# A Minibinder for a Flavobacteriales Sorting-Domain Protein

The target was a Por secretion system C-terminal sorting domain-containing protein from Flavobacteriales, and the starting design was a helical minibinder of 94 residues.

Target sequence, possibly one domain of the protein: MKKPIPFLFLLIALLTLSCDKCNEGNTATPTSLFVEIIDATTSENVFENETFTASQILIEDLDGELIPFSFIPNQNLIQVFPNVENPIGNTIVITLNNETTATIEEITITHDVSEMKEECYTTFKIENVEVPNNSSELLNGIYVIKI

Starting design: NHYNEVAFQNVESLVKNFVFQFKQIDPGLDEDDEERLEYLLELAEQAESKEDFIDVLQQIIDVLKDIAKEVDDEDLEYLTNNTILNLQAIIEQQ

Predicted structure:
């Protein structure tokens, strides 16, 4: 009984030291994927030419759960905040629906996530981005998708 | 008394993550560029107005654009440009 008490105190001290290291300034960087959508024929951005408006954007996973995004009006870009819990096989579905013109477009993006651990926080990297049903290219950090 | 502590913390995280991930791919990140980024983070922390904060963020973006001109690795190019885009999005939210 007397010997276990000092050993238990040492174990508790070690656990508390580990926890204290990681409580200060531990902020995960939000993961973002930047998308531009252009008309395949004209190369015009579909928000710039008003084929669609930002209010007509819906972004969901395959289960129909909403994926957060921001629209960047000065560049007519979509900033997507994908779920980073699954390391492989993630799907983003962007639906553009203009009911006035009866125009609907659907874009599927697939990607993986890799994890990069620091001592006190974890960062995430979006990898292996593919657009299986549309032509696309990566330009200056932006996935340019043709519809 | 920072202008916007939450916005500063997001900027700090973006820049520190950039340096960390850059060095994982290329340990030879220019020391002068890293020192400039650290100094600019200190200025962003000390900013007392919207205008001063945005001016410092633009200076951080300018350093990142200089780095982007020198990289020839596709992963580093994406990382650098993605960091620039995230900082520009923060500026637009102010």
């Amino acid at each position: 009984m007397k010997k276990p008490i000092p050993f238990l105190f040492l174990l508790i001290a070690l656990l508390t030291l580990s926890c204290d290291k990681c409580n200060e300034g531990n902020t995960a960087t939000p993961t973002s994927l930047f998308v531009e959508i252009i008309d395949a024929t004209t190369s015009e951005n579909v928000f710039e030419n008003e084929t669609f408006t930002a209010s007509q954007i819906l972004i969901e996973d395959l289960d129909g759960e909403l994926i957060p995004f921001s629209f960047i009006p000065n560049q007519n870009l979509i900033q997507v905040f994908p779920n980073v819990e699954n390391p492989i096989g993630n799907t983003i579905v962007i639906t553009l629906n203009n009911e006035t013109t009866a125009t609907i477009e659907e874009i599927t993006i697939t990607h993986d996530v890799s994890e990069m651990k620091e001592e006190c926080y974890t960062t995430f990297k979006i990898e292996n981005v593919e657009v299986p049903n549309n032509s696309s290219e990566l330009l200056n950090g932006i996935y340019v998708i043709k519809i | 008394n920072h202008y916007n502590e939450v916005a500063f913390q997001n900027v700090e995280s973006l820049v520190k993550n950039f340096v960390f991930q850059f060095k994982q791919i290329d340990p030879g990140l220019d020391e002068d560029d890293e020192e400039r980024l650290e100094y600019l983070l200190e200025l962003a922390e000390q900013a007392e107005s919207k205008e001063d904060f945005i001016d410092v963020l633009q200076q951080i973006i300018d350093v990142l654009k200089d780095i982007a001109k020198e990289v020839d690795d596709e992963d580093l190019e994406y990382l650098t440009n993605n960091t620039i885009l995230n900082l520009q999005a923060i500026i637009e939210q102010q």

All structures and effects on binding described here came from computational prediction, and none from the laboratory.

The binder met the target with its first and fourth helices. On helix 1, Leu14 lay against target Thr29, and Asn17 hydrogen-bonded to target Thr123. Phe20, Gln21 and Gln24 gathered around target Met116, with Phe20 also reaching Glu118.

On helix 4, Tyr78 rested on target Leu138, Gly141 and Tyr143, Asn81 on Asn140, and Leu85 on Phe34, Gly141 and Ile142. Binder Asn82 and Asn86 made hydrogen bonds around target Ser32, and Glu92 touched target Asn74.

## Trial 1: Glu92 to Gln

Changing Glu92 to Gln, late in helix 4, was predicted to be very harmful. Glutamine kept the contact with target Asn74 and added one with Ile72, but the binder shifted, and its Tyr78 lost touch with target Tyr143. The two side chains have nearly the same shape, so the negative charge may have mattered, although no salt bridge was seen here.

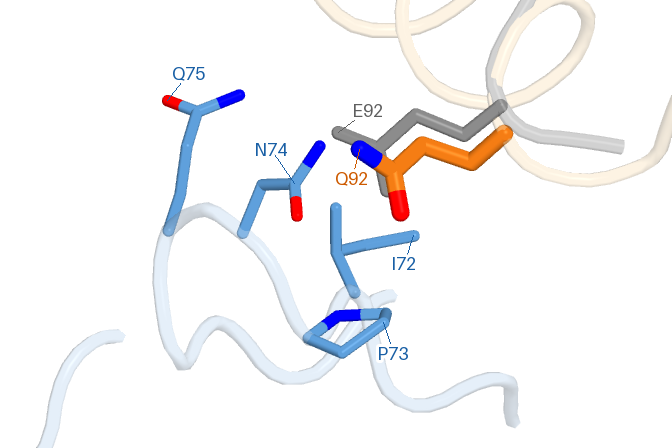
Binder Glu92 to Gln beside target Ile72 and Asn74, with the old side chain gray, the new one orange and the target's residues blue. The close-ups each come from a single predicted structure, whose polar contacts are dashed; the text counts only contacts that most of the models share.

## Trial 2: Glu92 to Asp

With Glu92 changed to Asp, the design was expected to be a much weaker binder. Glutamate had reached the target loop at Asn74, whereas the aspartate variant could not be placed reliably. Aspartate keeps the charge but is one carbon shorter. Together with trial 1, this suggested that the position needed both charge and reach.

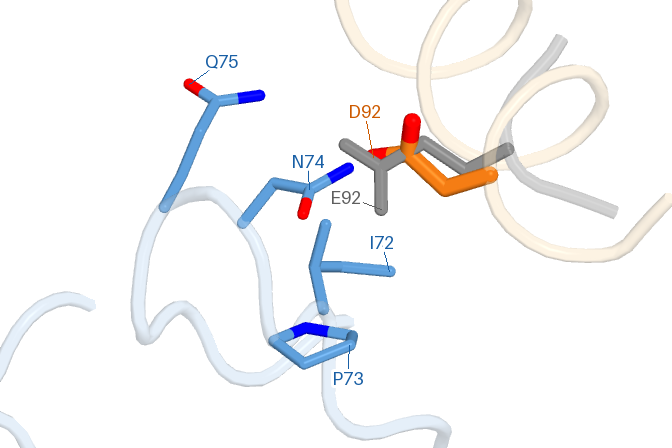
Binder Glu92 to Asp near target Ile72, Pro73, Asn74 and Gln75.

## Trial 3: Ala89 to Leu

The predicted effect of changing Ala89 to Leu in helix 4 was strongly negative. Alanine had only grazed target Ile72 and Gln79, and with leucine no convincing complex emerged. A light contact need not mean spare room: the larger side chain may have held the helix away from the target's strands.

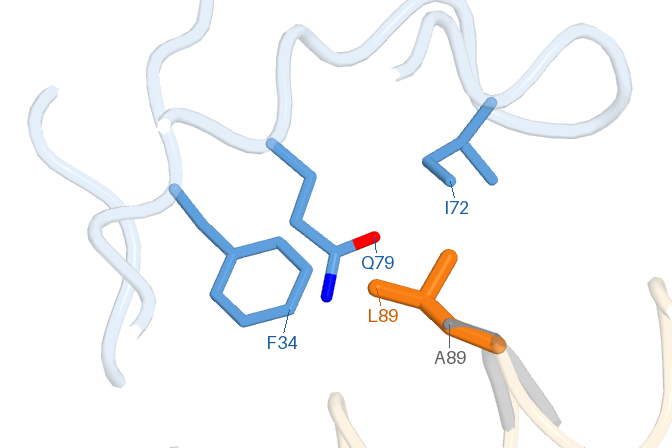
Binder Ala89 to Leu, overlaid on the earlier pose, with target Phe34, Ile72 and Gln79.

## Trial 4: Leu14 to Ile

Changing Leu14 to Ile in helix 1 gave a design that badly underperformed in silico. Leucine had lain against target Thr29, but its isomer left the binder's position uncertain. Isoleucine branches right beside the backbone, which may have suited neither the helix nor its close approach to this target loop.

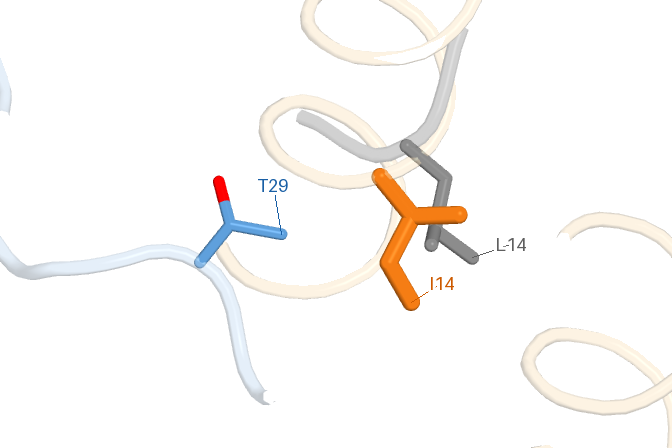
Binder Leu14 to Ile next to target Thr29.

## Trial 5: Leu85 to Phe

Leu85 to Phe, in helix 4, was predicted to do substantial harm. Leucine had fitted against target Phe34, Gly141 and Ile142, and the variant had no dependable binding arrangement. An aromatic ring is chemically suited to this nonpolar patch, so its flat, rigid shape was the likelier problem.

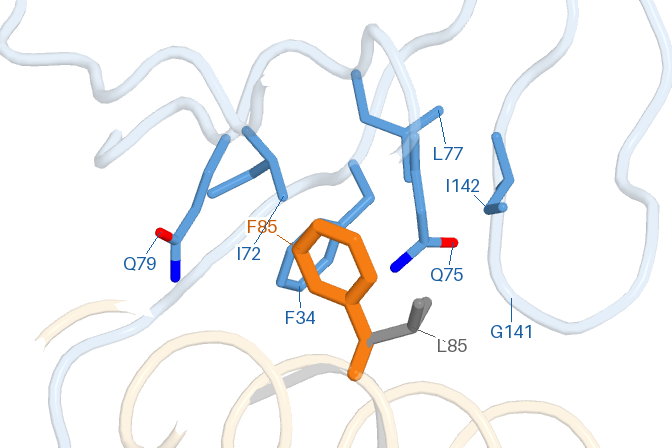
Binder Leu85 to Phe, overlaid on the earlier pose, among target Phe34, Leu77, Gly141 and Ile142.

## Trial 6: Leu29 to Phe

Changing Leu29 to Phe, in a binder loop, was predicted to be harmless but no real help. Neither side chain made a lasting contact with the target, which probably explained the tolerance. Elsewhere, binder Ser13 gained a hydrogen bond to the backbone of target Thr27, without evident benefit. The starting design remained the best design so far.

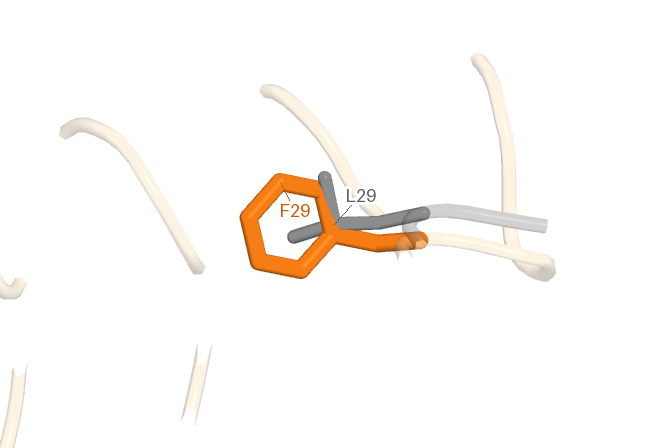
Binder Leu29 to Phe, with no target residue close enough to be drawn.

## Trial 7: Leu85 to Met

A design with Leu85 changed to Met was expected to bind far more weakly. Leucine's fit against target Phe34, Gly141 and Ile142 gave way to an unsettled complex. Methionine is nonpolar and similar in size, but unbranched and more flexible. Since phenylalanine had also fared poorly, the patch appeared to select for leucine's particular shape.

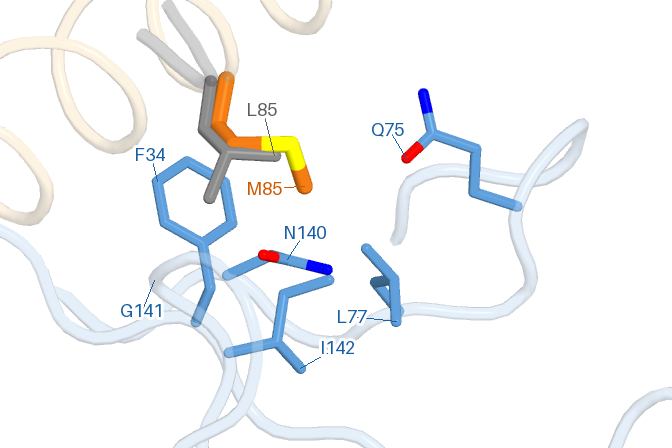
Binder Leu85 to Met near target Phe34, Leu77, Gly141 and Ile142.

## Trial 8: Asn81 to Val

For Asn81 to Val, in helix 4, the predicted effect was large and negative. Asparagine had rested against target Asn140, and with valine the binder found no clear seat. A nonpolar side chain branched close to the backbone may have been a poor partner for that polar loop residue.

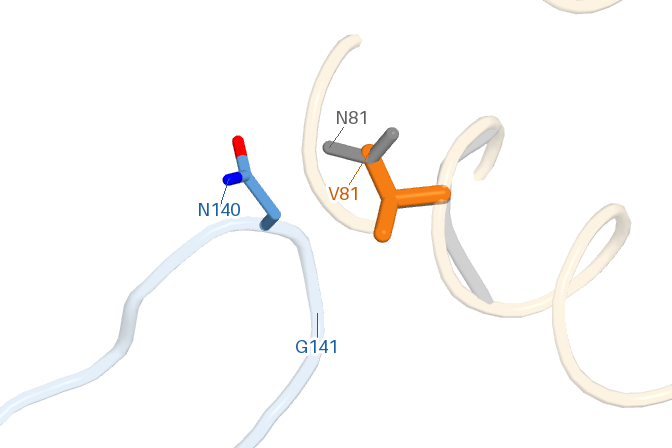
Binder Asn81 to Val, overlaid on the earlier pose, beside target Asn140 and Gly141.

## Trial 9: Gln21 to Phe

Replacing Gln21 with Phe in helix 1 was predicted to be severely harmful. Glutamine had lain against target Met116, and the variant yielded no trustworthy complex. Methionine often pairs well with aromatic rings, but this spot may have required a slender side chain with a polar tip.

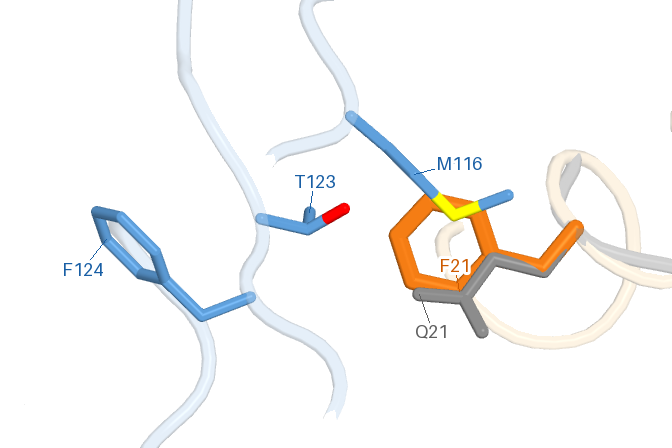
Binder Gln21 to Phe, overlaid on the earlier pose, with target Met116, Thr123 and Phe124.

## Trial 10: Ser13 to Gly

With Ser13 changed to Gly in helix 1, the design outperformed the starting one in silico. Serine had only brushed target Thr27 and Thr29, whereas glycine formed a hydrogen bond to Thr29 through its own backbone. Glycine usually costs a helix some stability, but removing the side chain may have let the target loop come closer. This became the best design so far, and Gly13 was carried forward.

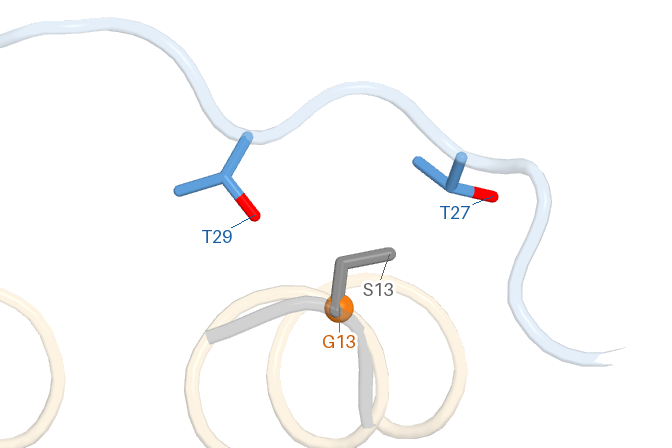
Binder Ser13 to Gly beside target Thr27 and Thr29.

## Trial 11: Gln21 to Ile

Gln21 to Ile, made on the Gly13 design, was expected to give a much weaker binder. In the best design so far, glutamine both touched target Met116 and hydrogen-bonded to Thr123. With isoleucine, the binding geometry was unresolved. Its shorter, nonpolar side chain cannot make that hydrogen bond, a plausible reason for the loss.

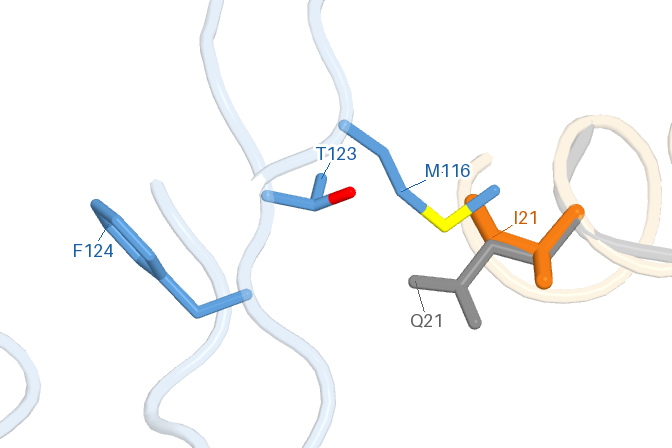
Binder Gln21 to Ile, overlaid on the earlier pose, near target Met116, Thr123 and Phe124.

## Trial 12: Glu12 to Arg

The change of Glu12 to Arg in helix 1 had a sharply negative predicted effect. Glutamate had made only glancing contact with target Gly25, yet the arginine variant had no reliable placement. The change reversed a charge and added bulk, but so slight a contact did not explain the result.

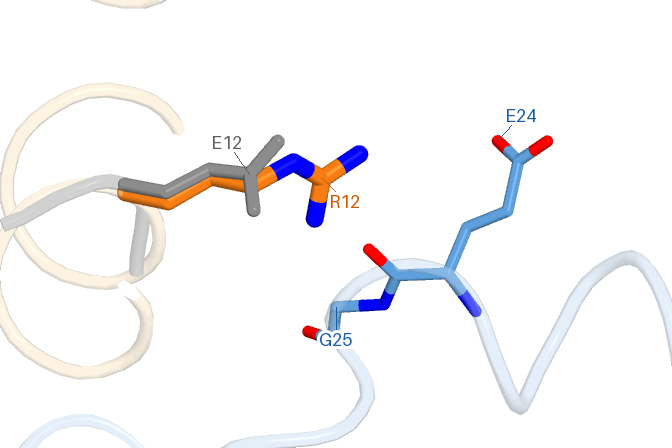
Binder Glu12 to Arg near target Glu24 and Gly25.

## Trial 13: Gly13 to His

Changing Gly13 to His made the design underperform by a wide margin in silico. Glycine's backbone had bonded to target Thr29, and with histidine the complex became ill-defined. Glycine, serine and histidine thus fared progressively worse with increasing size, suggesting little room between the helix and the target loop.

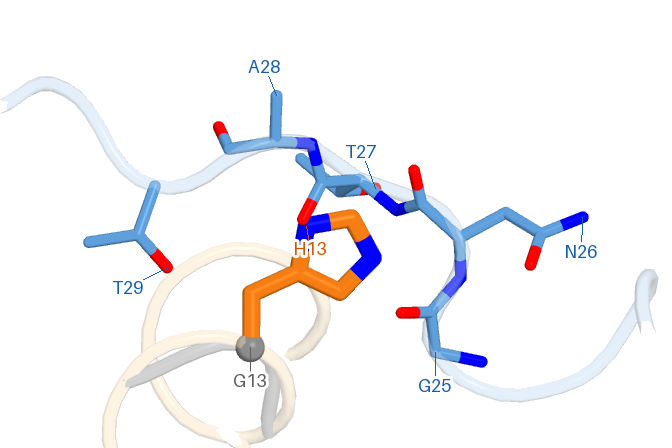
Binder Gly13 to His, overlaid on the earlier pose, against target residues Gly25 to Thr29.

## Trial 14: Gln21 to Tyr

Gln21 to Tyr was predicted to be highly harmful. Glutamine's contact with target Met116 and hydrogen bond to Thr123 were replaced by no credible arrangement. Tyrosine can hydrogen-bond, but its hydroxyl sits at the far end of a rigid ring. The results with phenylalanine, isoleucine and tyrosine all pointed to a need for glutamine's flexible stem and well-placed amide.

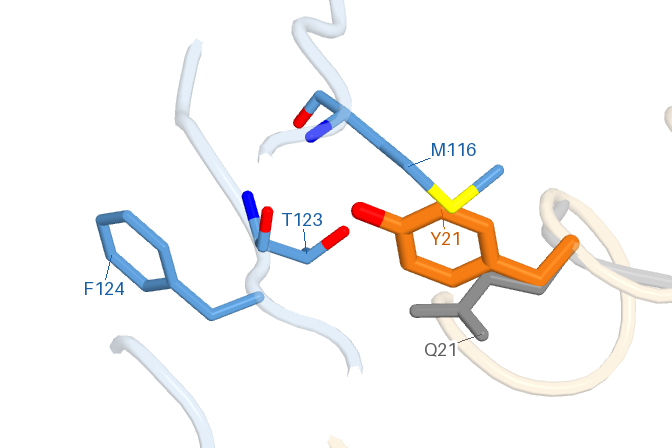
Binder Gln21 to Tyr, overlaid on the earlier pose, facing target Met116, Thr123 and Phe124.

## Trial 15: Leu14 to Arg

Changing Leu14 to Arg was predicted to be helpful. In the Gly13 design, leucine had lain against target Thr29 and bonded to it through the binder's backbone. Arginine still rested on Thr29, but hydrogen-bonded instead to the backbone of target Pro30.

Unlike isoleucine, arginine is unbranched near the backbone, and its long stem probably preserved the packing while its tip reached a new polar partner. The design with Gly13 and Arg14 became the best design so far.

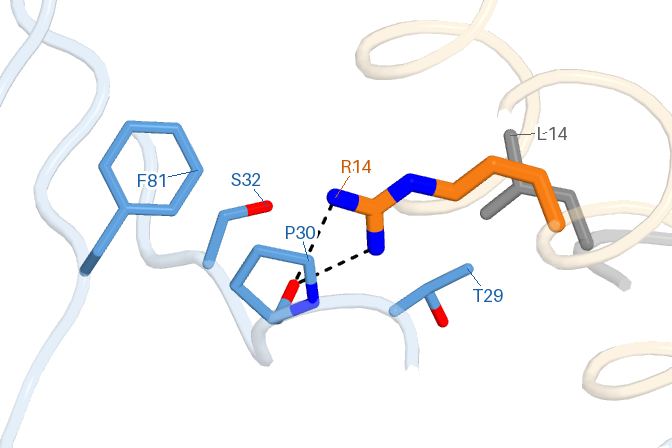
Binder Leu14 to Arg with target Thr29, Pro30, Ser32 and Phe81.

## Trial 16: Asn86 to Phe

With Asn86 changed to Phe in helix 4, the design was expected to be a far weaker binder. Asparagine had hydrogen-bonded to target Ser32 and Gln79 while touching Phe34, and the variant could not be positioned with confidence. The ring removed the polar group and added considerable bulk, probably more than the site could hold.

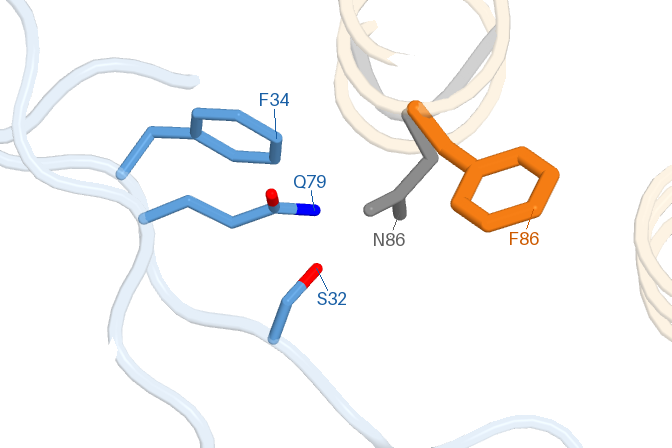
Binder Asn86 to Phe, overlaid on the earlier pose, among target Ser32, Phe34 and Gln79.

## Trial 17: Asp75 to Ile

Changing Asp75 to Ile in helix 4 had a strongly negative predicted effect. In the best design so far, aspartate formed a salt bridge with target Lys125. Isoleucine offers the lysine no countercharge, and the binder no longer settled in a definite place. The charge pair may have helped anchor this end of the helix.

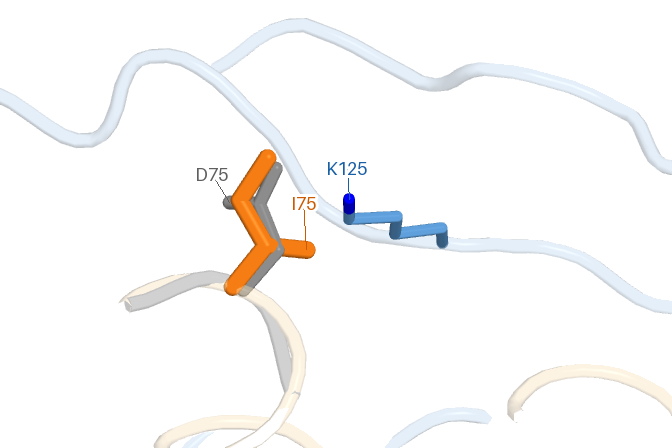
Binder Asp75 to Ile, overlaid on the earlier pose, opposite target Lys125.

## Trial 18: Asn86 to Ser

The design with Asn86 changed to Ser outperformed the best design so far in silico, and the change was kept. Serine gave up asparagine's hydrogen bonds to target Ser32 and Gln79, and only skimmed those residues and Phe34. Meanwhile, binder Arg14 gained a hydrogen bond to Ser32.

The smaller residue may have made room for arginine to take over that partner. Read alongside the phenylalanine result, this suggested that small size mattered more at position 86 than its own hydrogen bonds did.

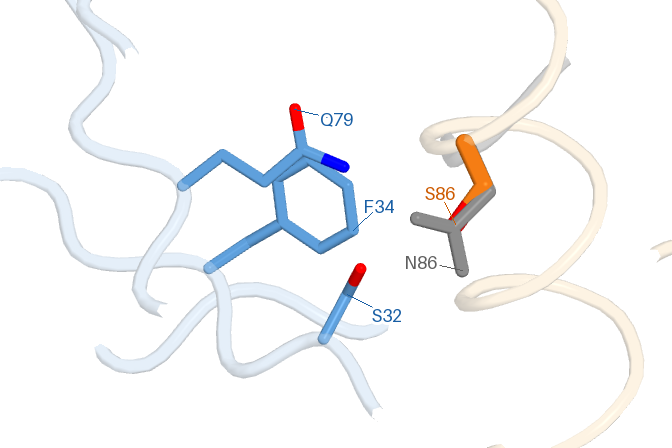
Binder Asn86 to Ser beside target Ser32, Phe34 and Gln79.

## The final design

The best design overall carried Ser13 to Gly, Leu14 to Arg and Asn86 to Ser. It was expected to be a much stronger binder than the starting design, and its interface was predicted with confidence.

Final sequence: NHYNEVAFQNVEGRVKNFVFQFKQIDPGLDEDDEERLEYLLELAEQAESKEDFIDVLQQIIDVLKDIAKEVDDEDLEYLTNNTILSLQAIIEQQ

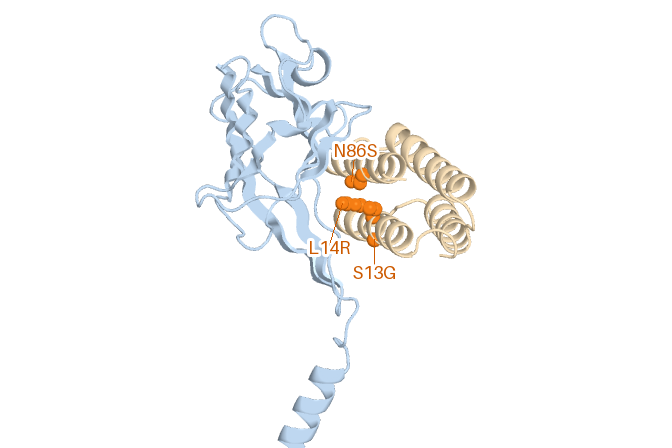
The final complex, with the target pale blue, the binder pale orange and the side chains that differ from the start as orange spheres.

## What this target wants from a binder

Along helix 1, the predictions favored glycine at position 13, whose backbone bonded to target Thr29, and arginine at 14, which reached target Pro30 and Ser32. Position 21 was best served by glutamine, which in the final design lay against target Met116 and bonded to Thr123 and the backbone of Phe124.

Along helix 4, they favored aspartate at 75 opposite target Lys125, asparagine at 81 beside Asn140, and leucine at 85 on the patch formed by Phe34, Gly141 and Ile142. Small side chains suited positions 86 and 89, and glutamate suited 92, beside target Ile72 and Asn74. Binder Asn17, Phe20, Gln24, Tyr78 and Asn82 also carried the interface, but alternatives to them were not tested.

The predictions argued against added bulk at 13, 86 and 89, against the branched isoleucine or valine at 14, 21, 75 and 81, against rings at 21 and 85, and against arginine at 12. Even close substitutes for Leu85 and Glu92 were disfavored. Overall, the modelled interface favored a close fit, with small residues where space appeared tight and long polar side chains that could reach the target's backbone and hydroxyl groups.